# Side-chain replacements in a minibinder against S-ribosylhomocysteine lyase

Target, *Corynebacterium* S-ribosylhomocysteine lyase: MTENKINVKSFELDHRLVDAPYIRVADRTDLGGGVEIIKYDLRFCQPNKAHLGTEALHSVEHMMANFMRNYTDKLIGFAPMGCRTGFYAITNGMEQDELLRAVEGALNDVLNATEVPAANEVQCGWGAHHSLEGAQEAARDFLAAKDEWLTVMA

Starting binder, 78 residues: SSEAAKKAEKAEDEKSVQSVLRKLFGDPYMIVDPKIVSKIADLLMEYKAEHPEEWAALSDDERDEVILEQIVKYFANN

The site comprised a largely hydrophobic strand surface, including target L31, V35, I37, I76–P80, Y88, I90 and N92, and the helical residues E61, H62, A65 and R69. The starting binder met it with helix 1, the following loop and helix 4. All structures and binding outcomes were computed, and none was measured experimentally.

## 1. D27L+F75L

D27L+F75L ranked far higher than the start and became the running best. In the binder loop, D27 had lacked a stable partner, whereas leucine lay against target A79, Y88 and I90. At binder position 75, leucine gave up target I37 but retained V35, I76 and N92, including the backbone hydrogen bond to N92. Binder M30 also gained target A79, and binder I31 gained H62 and A65. Covering more hydrophobic surface probably helped, although neither replacement was tested alone.

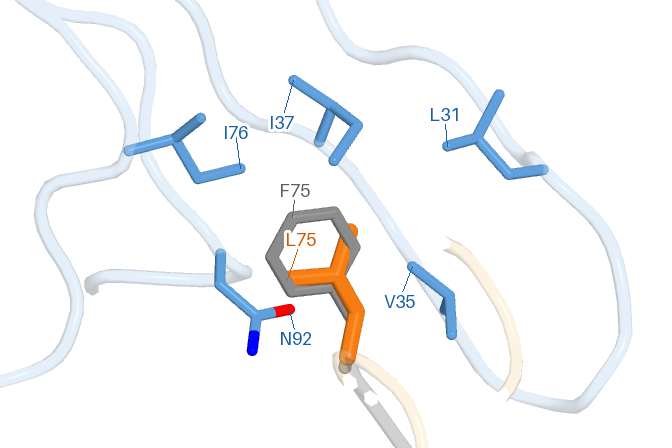
F75L beside target V35, I37, I76 and N92, with the old side chain gray, the new one orange and target residues blue. The close-ups each come from a single predicted structure, whose polar contacts are dashed; the description keeps to bonds found in a majority of the models.

## 2. Y29G+I31N+V72I

Y29G+I31N+V72I ranked far lower than the running best. Binder I31 had rested against target E61, H62 and A65 and formed a backbone hydrogen bond with F78; asparagine only grazed G77. Glycine removed the light contacts of binder Y29, while I72 still met target L31. A more polar, flexible loop may have seated poorly.

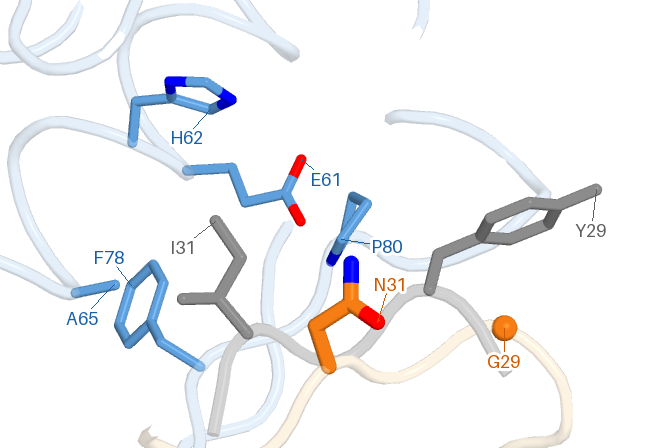
I31N and Y29G with target E61, H62, A65, F78 and P80.

## 3. M30F+V72I+L75F

M30F+V72I+L75F also ranked much lower. Binder F30 added target F78, F75 regained I37, and I72 kept target L31. However, binder L27 lost target A79, and I31 lost E61 and H62, suggesting that the added bulk displaced neighboring loop contacts.

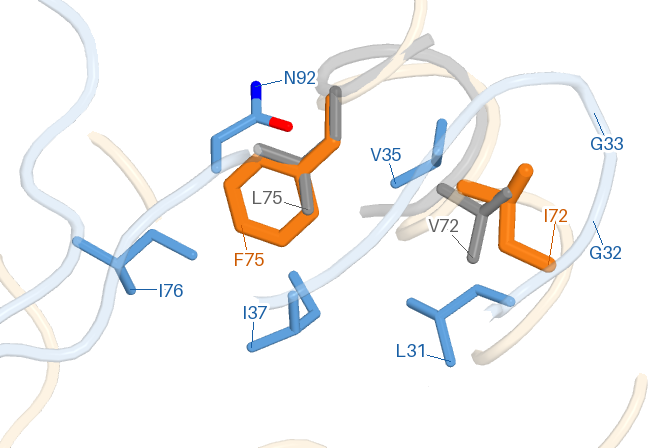
L75F and V72I near target L31, V35, I37, I76 and N92.

## 4. F25L+Y29H

With F25L+Y29H, the design ranked far lower. Binder F25 had spanned target I37 and I90, but leucine reached only I90. Histidine lost the tyrosine's glancing contacts with target E61, F78 and P80. Either loss could have contributed.

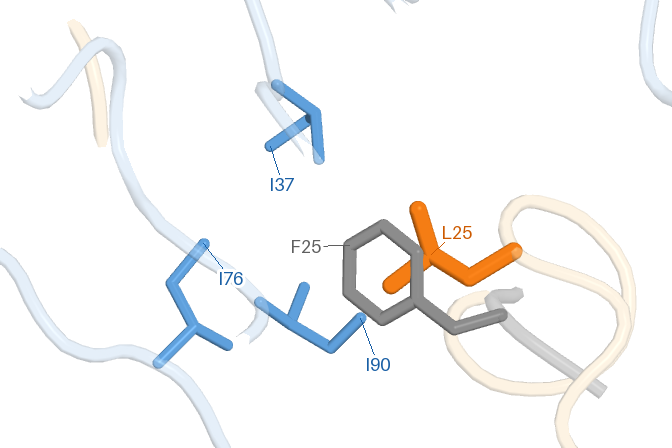
F25L with target I37, I76 and I90.

## 5. M30I+D33W+V72L

M30I+D33W+V72L ranked far lower, and the binder could not be placed reliably. Tryptophan removed the charge that had paired binder D33 with target R69, while branched isoleucine replaced a flexible methionine over target G77, A79 and I90. Their separate effects remained unresolved.

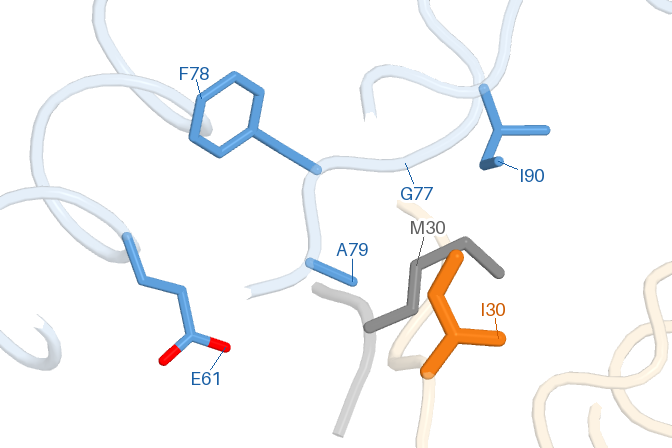
M30I with target G77, F78, A79 and I90.

## 6. D33K+L75A

D33K+L75A ranked much lower and gave no dependable binding geometry. Lysine put a positive charge where aspartate had attracted target R69, and alanine removed most of the side chain covering target V35 and I76. Repulsion and lost packing were both plausible causes.

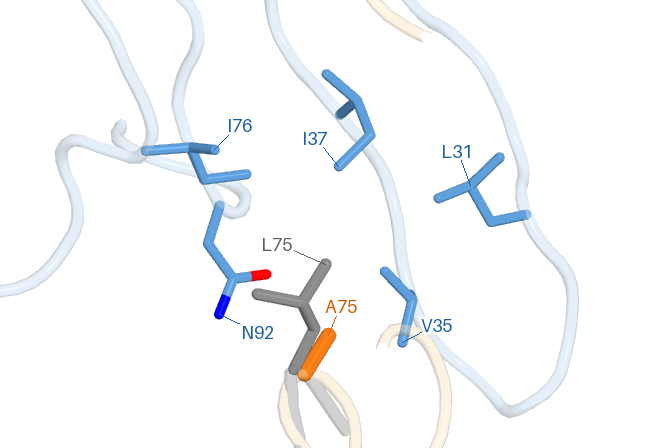
L75A overlaid on the earlier pose, near target V35, I76 and N92.

## 7. Y29R+D33G+I36R

The variant Y29R+D33G+I36R ranked far lower, and the binder shifted. Binder R29 formed a salt bridge with target E61, but G33 lost both the R69 salt bridge and the backbone bond to I76. Binder R36 hydrogen-bonded to the target I76 backbone while sitting near R69, probably an unfavorable pairing of charges. Binder L27 and M30 both lost target A79.

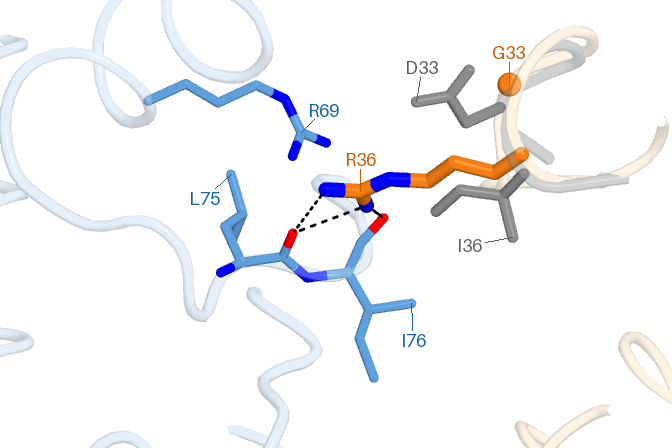
I36R and D33G near target R69, L75 and I76, with the old binder overlaid on the new pose.

## 8. Y29N+M30H+I36M

Y29N+M30H+I36M ranked much lower. Binder H30 merely brushed target A79, where methionine had covered G77, A79 and I90. Binder N29 had no lasting contact, M36 only skimmed target I76, and I31 lost H62, A65 and its backbone bond to F78. Polar histidine may have suited this nonpolar patch poorly.

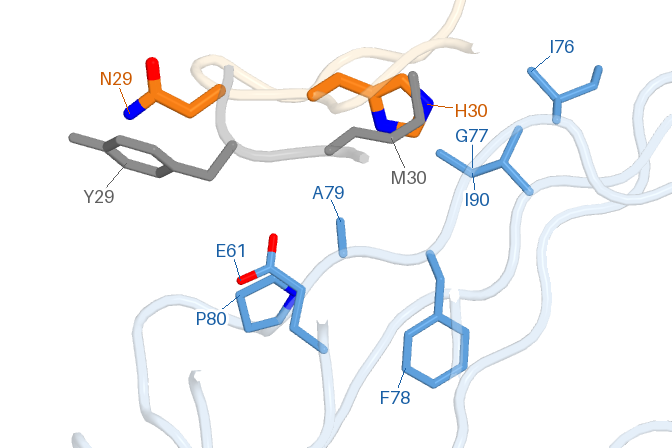
M30H and Y29N with target E61, G77, A79, P80 and I90.

## 9. I31L+D33R

I31L+D33R ranked far lower, leaving the binder's placement uncertain. Arginine at binder position 33 could have repelled target R69. Leucine preserved hydrophobicity at position 31 but moved the branch point, possibly altering the fit against the target helix.

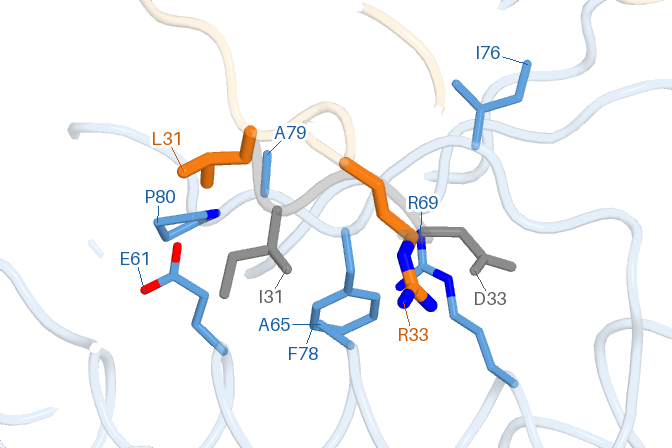
I31L and D33R with target E61, A65, R69, I76 and F78.

## 10. L21I+L24E+L75R

Combining L21I+L24E+L75R gave a far lower rank and no trustworthy pose. Binder L24 had contacted target L31, and binder L75 had covered V35 and I76. Charges at these positions would probably be costly to bury. Binder L21 had made only marginal contact with target I76.

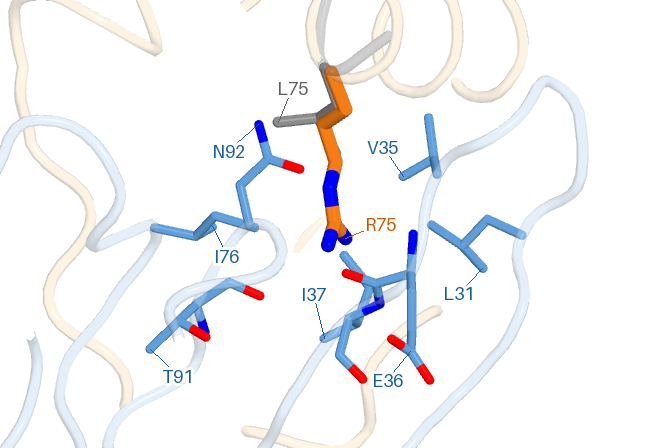
L75R overlaid on the earlier pose, near target V35, I37, I76 and N92.

## 11. F25L+V72M

F25L+V72M ranked much lower. Both new side chains gained partners, binder L25 adding target I76 and M72 adding V35. Yet binder L27 lost target A79 and Y88, and M30 lost A79. The losses in the loop apparently outweighed the local gains.

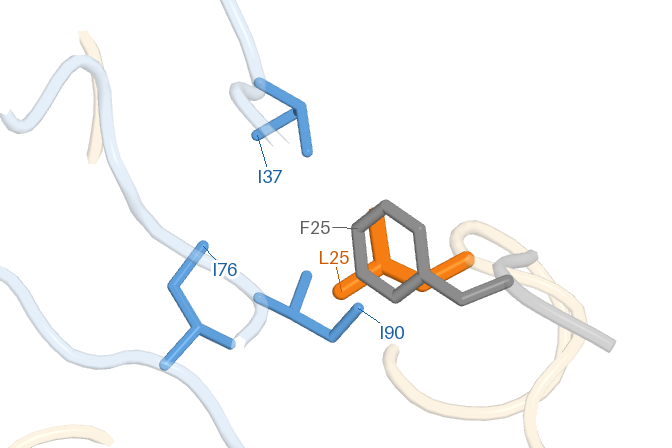
F25L beside target I37, I76 and I90.

## 12. F25L+L75V

F25L+L75V ranked far lower, without a reliably modelled complex. Both replacements shrank hydrophobic side chains, which may have left target I37 and I90, and V35 and I76, less well covered.

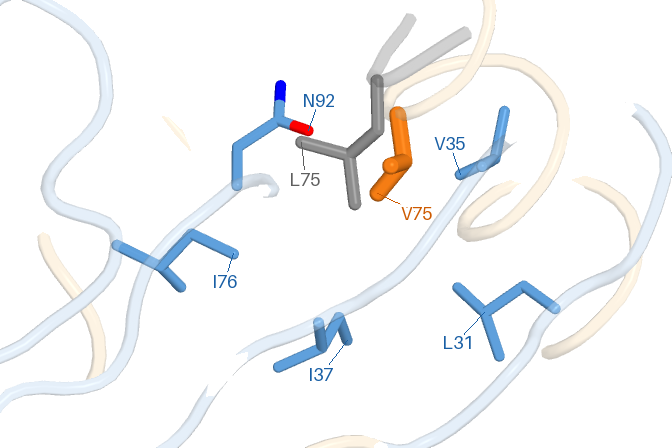
L75V with target V35, I37, I76 and N92.

## 13. Y29F+A76G

Y29F+A76G ranked about level with the running best and was not carried forward. Binder F29 kept the same faint contacts with target E61, F78 and P80, as did G76 with G33 and V35. The tyrosine hydroxyl and alanine methyl thus appeared to contribute little.

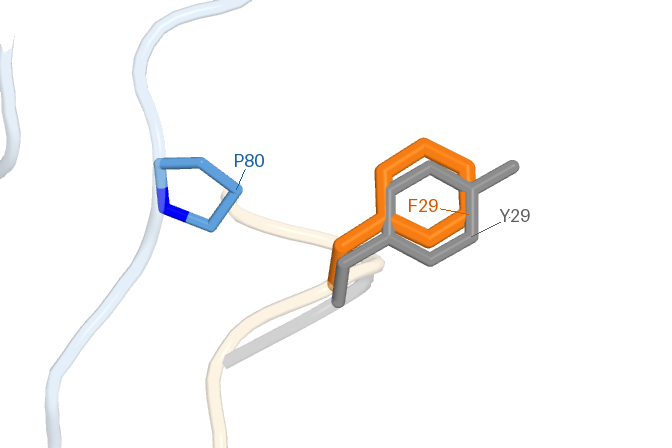
Y29F beside target P80.

## 14. I31Y+V72Y

A far lower rank followed I31Y+V72Y. Binder Y31 kept the isoleucine's contacts and added a backbone hydrogen bond to target E61. Binder Y72 still met target L31, although binder L24 no longer did. These modest changes did not explain so large a drop.

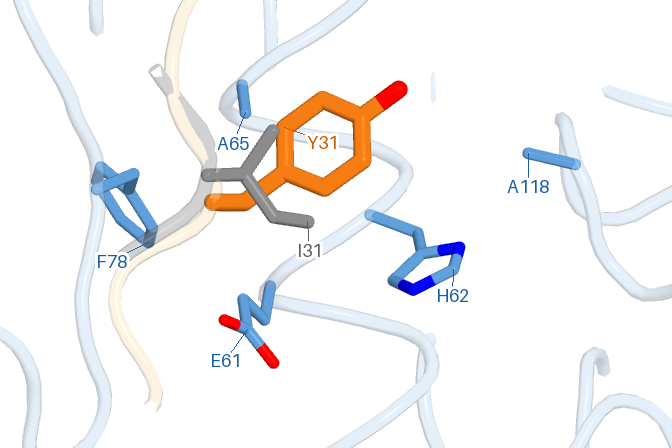
I31Y with target E61, H62, A65 and F78.

## 15. L21G+A76E

L21G+A76E ranked much lower, and its pose was uncertain. Both original residues had been peripheral, binder L21 near target I76 and binder A76 near G33 and V35. Lost contacts therefore explained little; glycine may instead have destabilized helix 1, or glutamate may have suited its neighbors poorly.

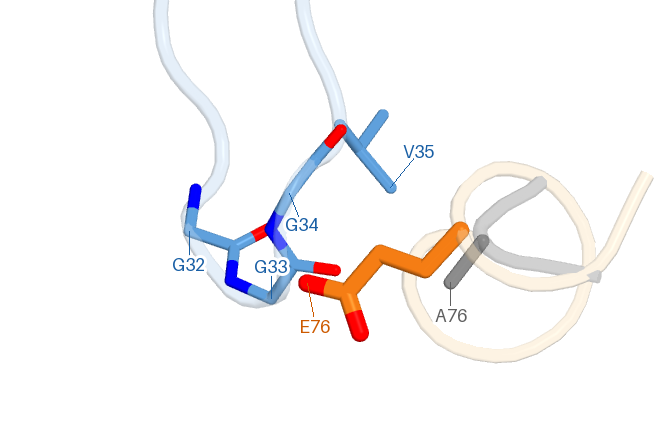
A76E overlaid on the earlier pose, near target G32, G33, G34 and V35.

## 16. F25M+D33N+I36L

F25M+D33N+I36L ranked higher and became the running best. Binder N33 gave up the salt bridge but stayed against target R69 and kept the backbone bond with I76. It also gained packing against I76 and a hydrogen bond to the backbone of target L75, plausibly because an amide can donate hydrogen bonds where a carboxylate cannot. Binder M25 retained target I37 and I90, and L36 retained I76. The gain could not be assigned to any one replacement.

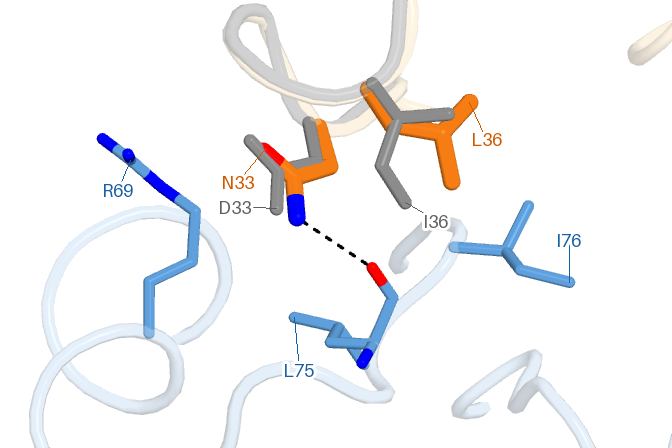
D33N and I36L with target R69, L75 and I76.

## 17. M30F+V32I+L75F

M30F+V32I+L75F ranked far lower than the new running best. Binder F30 kept the methionine's partners, I32 remained peripheral, and F75 added target I37. Binder N33 gained a hydrogen bond to target R69 but lost its packing against I76, and L27 lost A79. As in variant 3, the pair of phenylalanines may have crowded the interface.

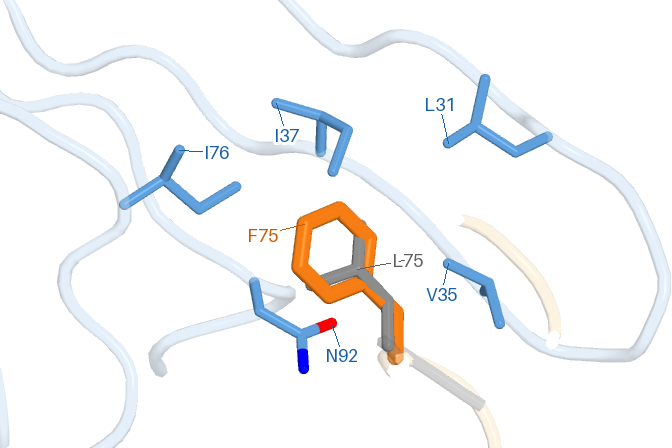
L75F with target V35, I37, I76 and N92.

## 18. M30Y+L75W

M30Y+L75W ranked far lower, with no well-defined placement. The larger rings may have fitted poorly where binder M30 had covered target G77, A79 and I90, and binder L75 had met V35, I76 and N92.

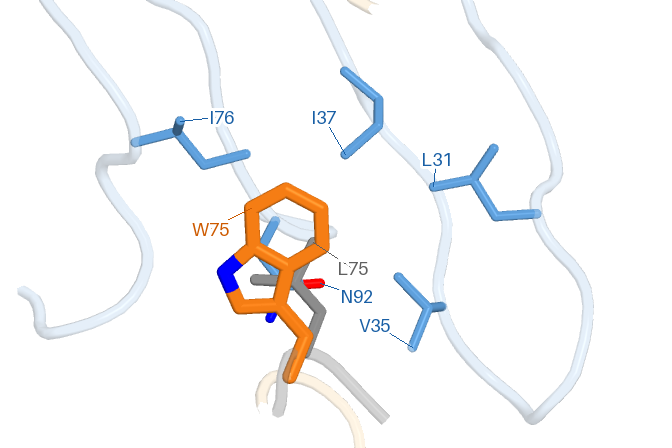
L75W with target V35, I37, I76 and N92.

## Final design and target preferences

The best design overall was variant 16, which carried F25M+D27L+D33N+I36L+F75L. It ranked far higher than the start, and its interface was predicted with confidence.

Final binder: SSEAAKKAEKAEDEKSVQSVLRKLMGLPYMIVNPKLVSKIADLLMEYKAEHPEEWAALSDDERDEVILEQIVKYLANN

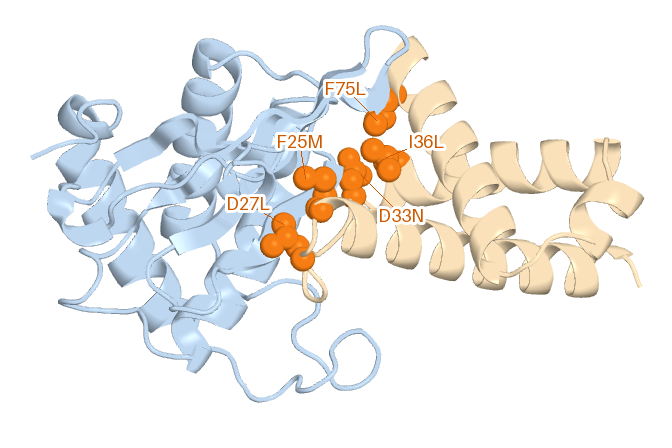
The final complex, with the target pale blue, the binder pale orange and side chains that differ from the start as orange spheres.

The predictions favored medium-sized hydrophobic side chains over the target strands. Binder L27 covered target A79, Y88 and I90, M30 covered G77, A79 and I90, and M25 spanned I37 and I90. Binder L24 and V72 met target L31, L36 met I76, and binder L75 lay against V35, I76 and N92. Backbone hydrogen bonds from binder positions 31 and 33 to target F78 and I76 tied down the loop, with isoleucine favored at 31, against the target helix, and neutral asparagine at 33, beside R69.

Because replacements came in groups, the cautions were inferences. The predictions disfavored variants with positive charge near target R69, charges at binder positions 24 and 75, rings at 30, leucine at 25, or side chains smaller or bulkier than leucine at 75. Added contacts did not compensate when the loop lost its hold around target A79.